Designing a minibinder against a putative acyl carrier protein from Tistrella

The starting design was an 87-residue minibinder that laid two helices against a largely helical face of its target, a putative acyl carrier protein from Tistrella. All structures and binding outcomes described here were computed, not measured.

Target sequence: MSRLARIAEILQEILDLPDLVVTPELSAADVEDWDSLNHIRFIVAVEAEYGVKFTTREIAGMRHIGDLLAILDARAGD

Starting binder sequence: PSEEEIEDRLVKEAKKALRIVVRKQLRAGEPVELEDLLELAAYLVEQDVNKHFGGLEREERQRIKERMERRLRKAIEEMLKEAAAAQ

This is the structural model for those sequences.
Amino acid sequence: MSRLARIAEILQEILDLPDLVVTPELSAADVEDWDSLNHIRFIVAVEAEYGVKFTTREIAGMRHIGDLLAILDARAGD
Amino acid sequence: PSEEEIEDRLVKEAKKALRIVVRKQLRAGEPVELEDLLELAAYLVEQDVNKHFGGLEREERQRIKERMERRLRKAIEEMLKEAAAAQ
């Protein structure tokens, strides 16, 4: 399963939107139920899934799913 | 719901989000810095205001952002005070 597909499953579960189409361009602005709390719950779930830890600066710089994927790709050799 | 009711809900949810981050940092033995949390709070507020108040005038959106950030700063300071007292 691709990293994007796995991230999509996590986001779909957090938001309770099993049919949500998740692309690298998808942002919280595009999804009504993707509020502040669900965003942080999503980030924490991703951290647990990949054994990584995002800084507050990294979180504050995420504009869309693609930004999250880029950080994970940078961490893949860790 | 009124603008005030929406703002109150958004602040409440952002406080919950920030508490999750603080709790996580404390469990990891990491420093919990006011400036880092304020930067995150500003990000959350920006997203909330753009999503929920995008139809309002720029000046009104700015006033809402400033008010929400002030409320979240107070909450963060309380969280950090509680964390310091527990240690």
């Amino acid at each position: 399963m691709s990293r994007l597909a796995r991230i999509a499953e996590i986001l779909q579960e957090i938001l309770d939107l099993p049919d949500l189409v998740v692309t690298p361009e998808l942002s919280a602005a595009d999804v009504e139920d993707w509020d502040s709390l669900n965003h942080i719950r999503f980030i924490v779930a991703v951290e647990a899934e990949y054994g990584v830890k995002f800084t507050t600066r990294e979180i504050a710089g995420m504009r869309h799913i693609g930004d999250l994927l880029a950080i994970l790709d940078a961490r893949a050799g860790d | 719901p009124s603008e005030e009711e929406i703002e109150d809900r958004l602040v409440k949810e952002a406080k919950k989000a920030l508490r999750i981050v603080v709790r996580k940092q404390l469990r990891a033995g990491e420093p919990v810095e006011l400036e880092d949390l304020l930067e995150l709070a500003a990000y959350l507020v920006e997203q909330d205001v753009n999503k929920h108040f995008g139809g309002l005038e720029r000046e009104e959106r700015q006033r809402i952002k400033e008010r929400m950030e002030r409320r979240l700063r107070k909450a963060i300071e309380e969280m950090l005070k509680e964390a310091a007292a527990a240690q």

On the binder's first helix, Glu13, Lys16, Ala17, Ile20 and Val21 covered a hydrophobic patch around target Leu37 and Ile40, while Lys24 paired with target Glu47. On the second, Leu40 and Tyr43 rested against target Ile59 and Ala60, Leu44 and Asp48 met target Ser36, and Lys51 reached the target's backbone.

Each mutant was made from the running best, initially this design, and its replacements were kept only if predicted binding improved. Residues belong to the binder unless marked as the target's.

1. Lys24Tyr and Glu30Asp changed two charged residues. Lys24 had touched target Val44 and formed a salt bridge with target Glu47, while Glu30, in a loop, had paired with target Lys53. The mutant was predicted to underperform the running best by a wide margin. Asp30 kept its salt bridge, but Tyr24 only leaned on target Glu47. The lost charge pair is a plausible cause, although the replacements were not separated.

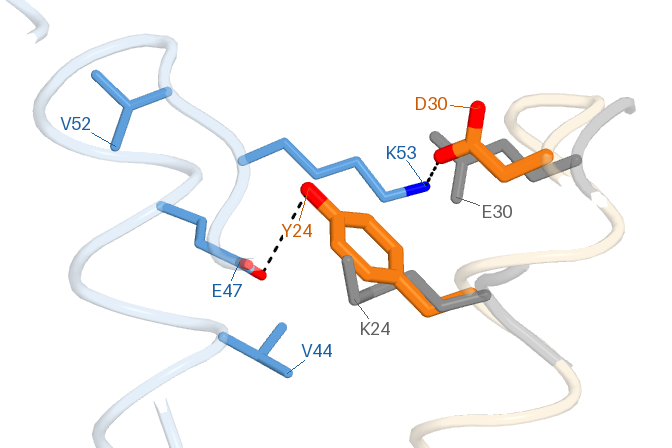
Lys24Tyr and Glu30Asp near target Val44, Glu47 and Lys53, with old side chains gray, new ones orange and target residues blue. In every panel, a dashed line is a polar contact in that particular model; the text follows the consensus of the predictions, so the two can differ.

2. Asp36Thr altered a second-helix residue that had grazed target Thr56. The predicted direction of binding was downward. Thr36 sat more fully against that threonine, so the contacts do not explain the decline.

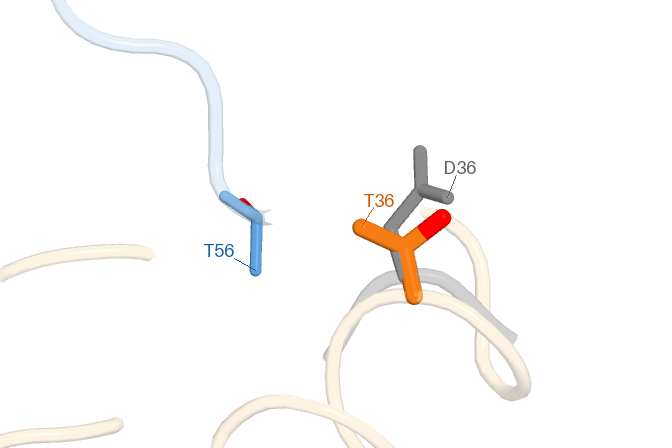
Asp36Thr beside target Thr56.

3. Tyr43Phe came with Lys51Ile. Tyr43 had touched target Ala60 and hydrogen-bonded to the backbone of target Met62, and Lys51 had bonded to the backbone of target Ala28, Val31 and Trp34. The model made this likely a poorer binder than the running best. Phe43 now met target His39 and Arg63, and Ile51 met target Ala29 and Glu32. Neither side chain can donate a hydrogen bond, a loss that probably outweighed contacts gained elsewhere.

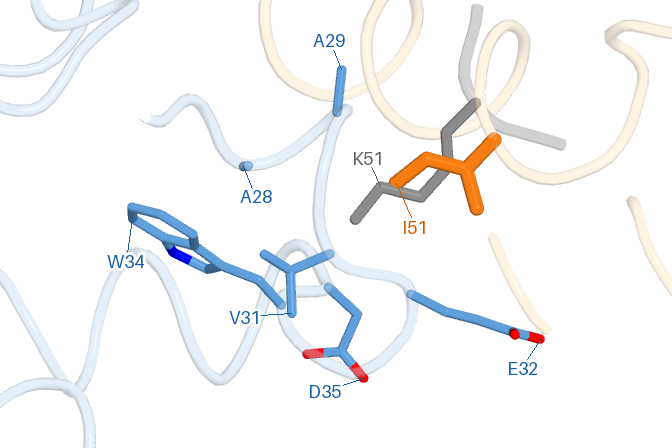
Lys51Ile among target Ala28, Ala29, Val31, Glu32 and Trp34.

4. Lys24Leu and Leu44Gln replaced the partner of target Glu47 and a leucine lying against target Ser36. The computed call was greatly weakened binding relative to the running best. Leu24 still touched target Val44 and Gln44 still touched target Ser36, but the salt bridge was gone. Either that loss or the cost of partly burying a polar amide could have been responsible.

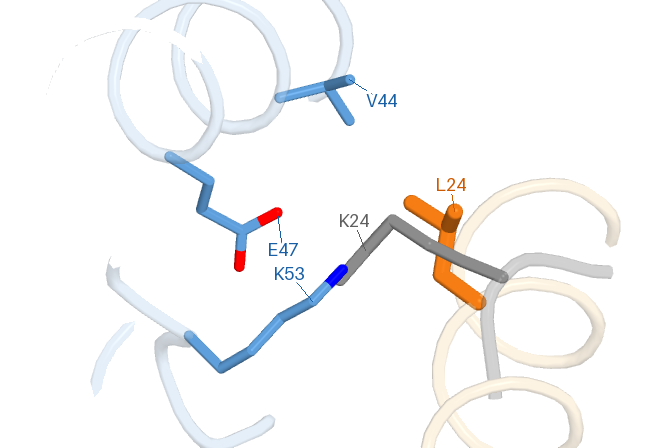
Lys24Leu near target Val44, Glu47 and Lys53.

5. Glu13Asp shortened an acid that had rested on target Leu37, close to the like charge of target Asp35. The mutant was predicted to engage the target about as tightly as the running best. Asp13 kept both neighbours, and new contacts included a salt bridge from Arg9 to target Asp35. With the charge preserved, the balance apparently changed little, and Glu13 was retained.

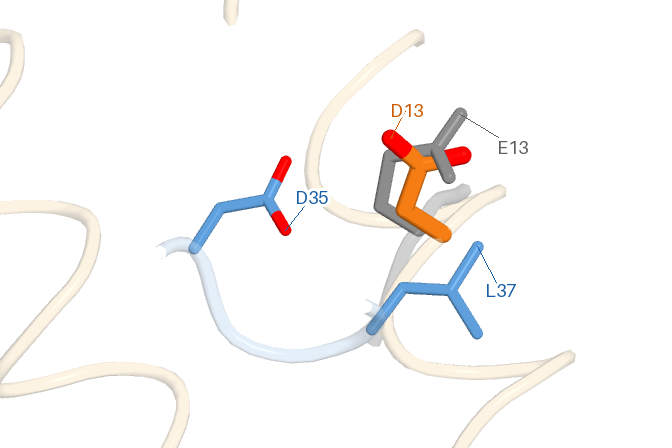
Glu13Asp beside target Asp35 and Leu37.

6. Ala17Tyr put an aromatic ring where a methyl group had met target Ser36 and Ile40. The model expected binding to fall steeply. Tyr17 also reached target His39, but the binder shifted, separating Lys16 from target Leu37 and Tyr43 from target Ala60. The ring probably needed more room than the site offered.

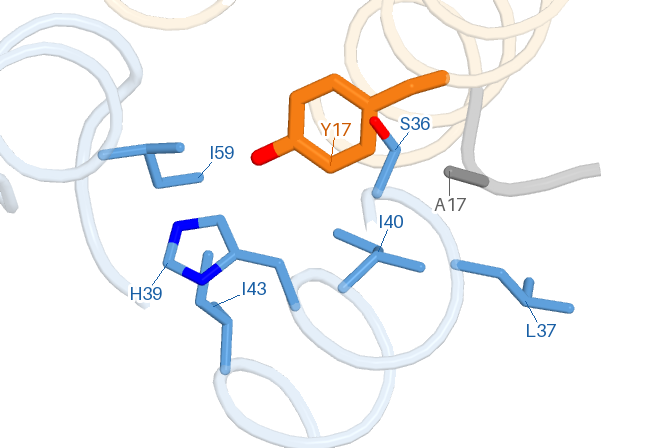
Ala17Tyr among target Ser36, Leu37, His39 and Ile40.

7. Ile20Met exchanged a branched side chain on target Ile40 for a longer, unbranched one. In the prediction, this mutant underperformed the running best. Met20 kept the contact and extended to target Arg41. Methionine's flexibility may have made it costlier to hold in place.

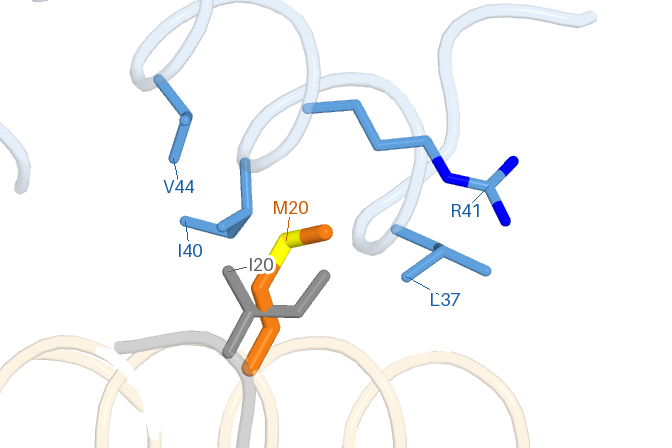
Ile20Met near target Leu37, Ile40, Arg41 and Val44.

8. Ala17Asn introduced an amide where alanine had fitted against target Ser36 and Ile40. Computed binding moved sharply downward. Asn17 hydrogen-bonded to target Ser36 and touched target Leu37 and Ile40, but the binder moved, and Lys16 and Ile20 lost their hold on that patch. The new bond apparently could not repay the disturbed packing.

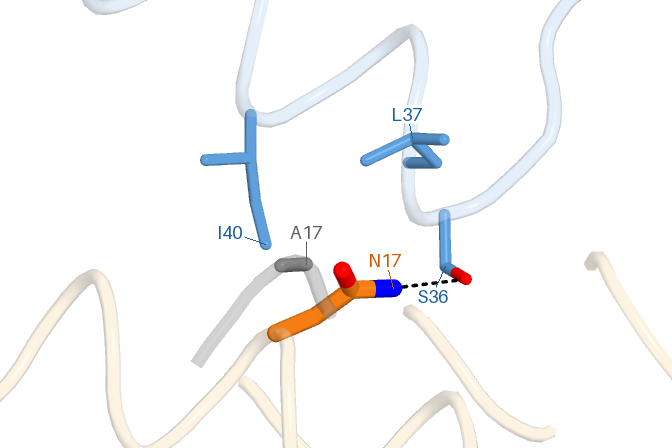
Ala17Asn beside target Ser36, Leu37 and Ile40.

9. Glu13Leu and Ala17Arg changed both the acid near target Asp35 and the alanine against target Ser36 and Ile40. By prediction, this was likely a far poorer binder than the running best. The model could not place it reliably on the target, so no new contacts could be assigned. Crowding by arginine would fit the earlier results at position 17, but the part played by Leu13 is unknown.

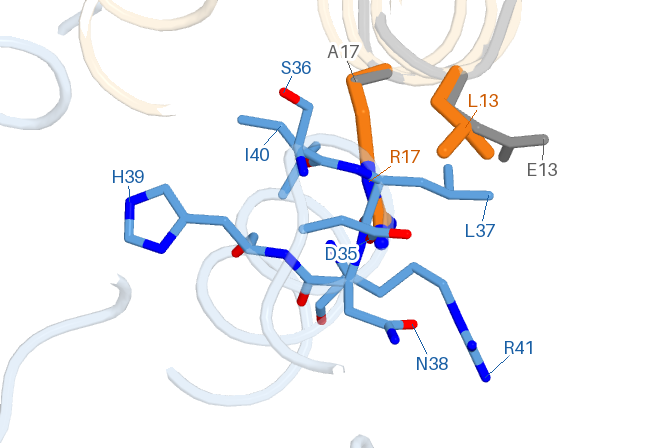
Ala17Arg and Glu13Leu, laid onto the earlier design's pose, near target Asp35, Ser36, Leu37 and Ile40.

10. Lys24Gln and Lys51Phe removed the lysines that had held target Glu47 and the backbone around target Val31. The predicted verdict was much weaker binding than the running best. Gln24 touched target Val44 without a salt bridge, and Phe51 lay against target Val31 and Glu32 without hydrogen bonds. Either loss may have mattered, despite a new pairing of Asp36 with target Arg57.

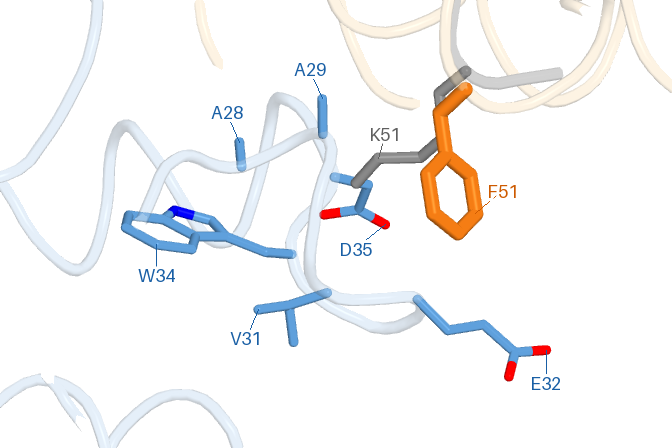
Lys51Phe near target Ala28, Val31, Glu32 and Trp34.

11. Lys51Phe alone replaced the lysine bonded to the backbone of target Ala28, Val31 and Trp34. This binder was expected to engage the target far less tightly than the running best. The ring settled against target Ala29, Val31 and Glu32. Lysine's ammonium group can donate to several backbone carbonyls at once, and nonpolar contact seemed a poor substitute.

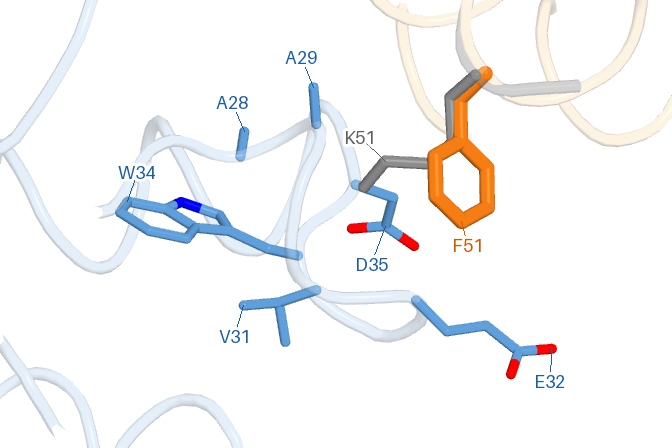
Lys51Phe among target Ala28, Ala29, Val31, Glu32 and Trp34.

12. Gln47Asn shortened a second-helix amide that had made no lasting contact with the target. The model expected binding to rise. Asn47 had no steady partner either, although Tyr43 gained contact with target Ile59, so the benefit may have been indirect. This mutant became the running best, and Asn47 was carried forward.

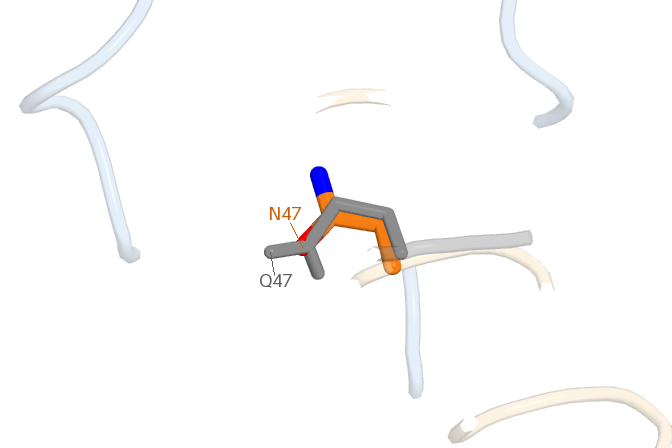
Gln47Asn, with no target residue close enough to be drawn.

13. Ala17Met placed a long hydrophobic side chain where alanine had touched target Ser36 and Ile40. Its modelled binding fell far short of the running best. Met17 kept those contacts, but Glu13 left target Leu37 and Ile20 left target Ile40. Aromatic, polar and flexible nonpolar residues had now all fared badly here, pointing to size as the problem.

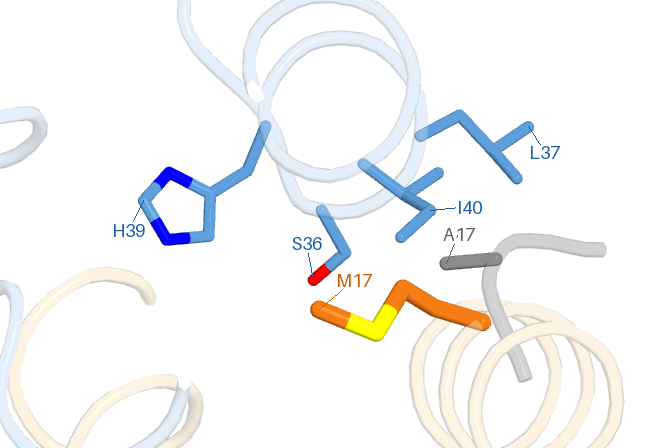
Ala17Met beside target Ser36, Leu37, His39 and Ile40.

14. Ile20Glu put a charge in place of the hydrocarbon covering target Ile40. Predicted binding headed steeply downward. Glu20 touched target Leu37 and formed a salt bridge with target Arg41, but no longer covered target Ile40. That hydrophobic contact was probably worth more than the charge pair.

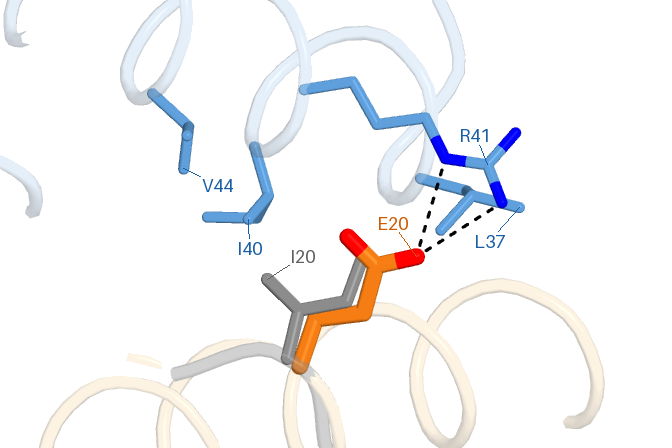
Ile20Glu near target Leu37, Ile40 and Arg41.

15. Ile20Leu swapped the same partner of target Ile40 for its isomer. The model put it likely on par with the running best. Leu20 stayed on target Ile40, suggesting that either branched hydrophobic residue suited the site. Ile20 was retained.

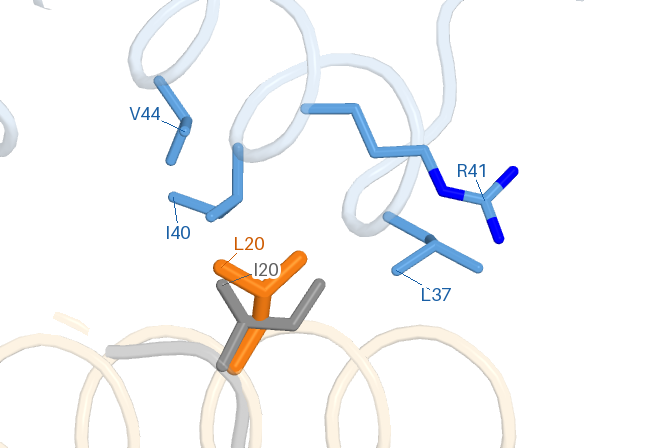
Ile20Leu near target Leu37, Ile40 and Val44.

16. Glu39Ala trimmed an acid that had paired with target Arg57 at the start but only brushed target Arg57 and Ala60 in the running best. The computed call was improved binding. Ala39 hardly reached target Ala60, yet Gln25 gained hydrogen bonds to target Thr56 and the backbone of target Phe54, and Glu13 drew away from target Asp35 and Leu37. Removing a little-used side chain may have let the binder settle differently. Ala39 joined Asn47 in the running best.

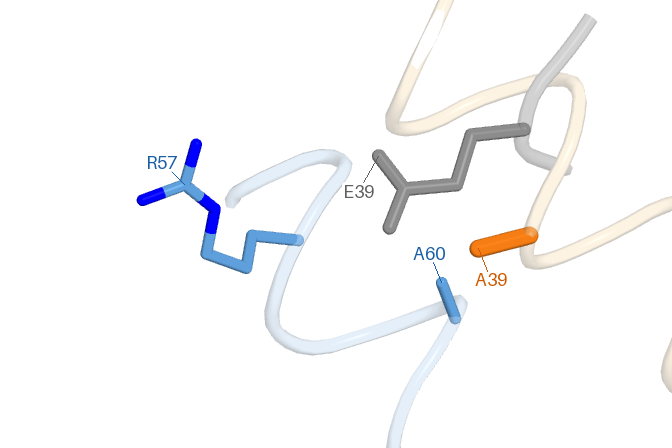
Glu39Ala beside target Arg57 and Ala60.

17. Ala28Glu and Val32His changed residues in glancing contact with target Lys53 and Thr56, respectively. The mutant was predicted to hold the target much less tightly than the running best. Glu28 made no salt bridge with target Lys53, and His32 found no stable partner. Gln25 lost its recently gained hydrogen bonds, and the backbone of Pro31 lost its bond to target Thr56. Disruption of this network probably contributed, though neither replacement can be singled out.

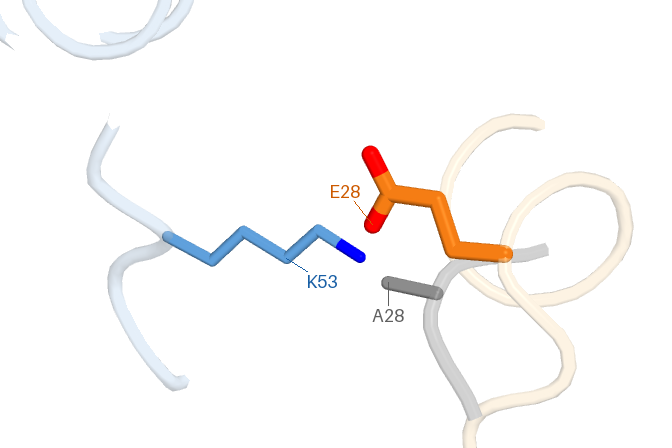
Ala28Glu beside target Lys53.

18. Leu44Thr and Lys51Asn shortened the leucine on target Ser36 and the lysine bonded to the target's backbone. The model expected binding to drop heavily. Thr44 still met target Ser36, whereas Asn51 only skimmed the lysine's former partners. Asparagine was probably too short to make those hydrogen bonds, although Thr44 may have carried a cost too.

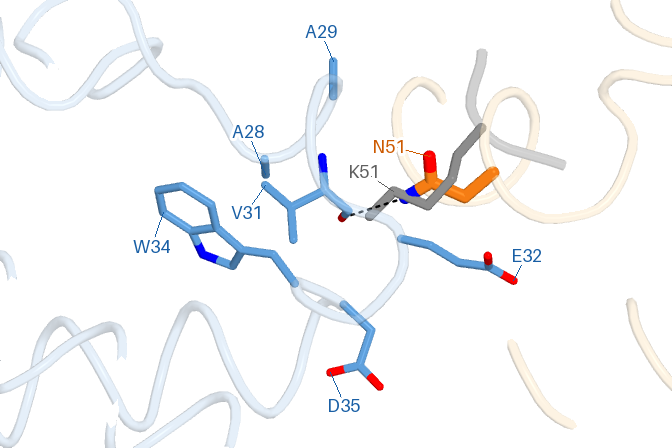
Lys51Asn near target Ala28, Ala29, Val31, Glu32 and Trp34.

19. Ala17Gly came with Tyr43Gln. Ala17 had touched target Ser36, Leu37 and Ile40, while Tyr43 had lain against target His39 and Arg63, bonding to the latter's backbone. The mutant was predicted to outperform the running best. Both new residues made only faint contact, but Lys24 added packing against target Glu47 and Lys51 gained a bond to the backbone of target Glu32. Less bulk may have let these lysines seat better, though neither replacement can be credited separately. Both were kept.

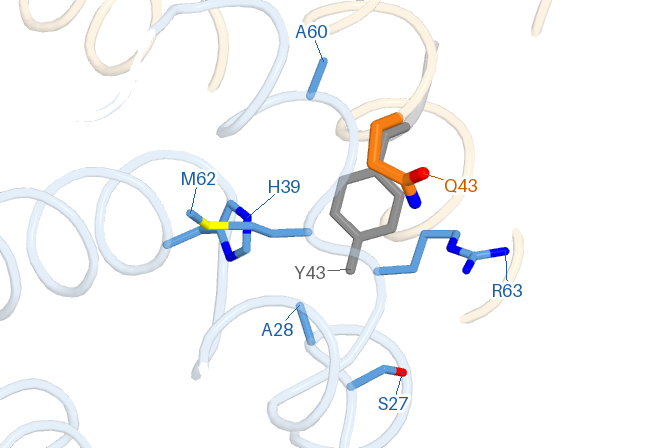
Tyr43Gln near target His39, Ala60, Met62 and Arg63.

The best design overall carried Ala17Gly, Glu39Ala, Tyr43Gln and Gln47Asn. It was predicted to bind far better than the start, and its interface was modelled with confidence.

Final binder sequence: PSEEEIEDRLVKEAKKGLRIVVRKQLRAGEPVELEDLLALAAQLVENDVNKHFGGLEREERQRIKERMERRLRKAIEEMLKEAAAAQ

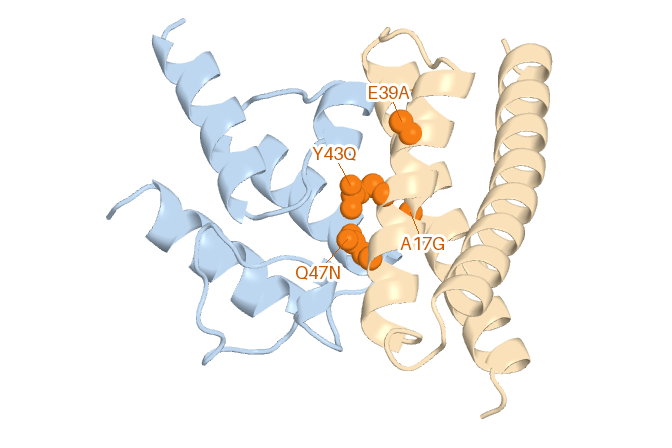
The final complex, with the target pale blue, the binder pale orange and side chains that differ from the start as orange spheres.

On the first helix, the predictions favored covering target Leu37 and Ile40 with Lys16, Val21 and a branched hydrophobic residue at position 20, either isoleucine or leucine. Position 17 did best when tiny: alanine, or glycine in company with Gln43. Lysine at position 24, opposite target Glu47, appeared worth keeping, although it was never replaced alone. Gln25 bonded to target Phe54 and Thr56, but did so in several poorly rated mutants too, so those bonds were not sufficient.

On the second helix, the predictions favored Lys51 as a long, charged hydrogen-bond donor to the target's backbone. In the final model, Leu37, Leu40 and Leu44 supplied packing, Asp48 bonded to target Ser36, and Asp36 paired with target Arg57. Shorter residues were preferred at positions 39 and 47. The predictions argued against bulk at position 17, an acid or methionine at 20, threonine at 36, loss of the lysine at 51, and Glu28 together with His32. A new contact seldom made up for disturbing the packing and hydrogen bonds already in place.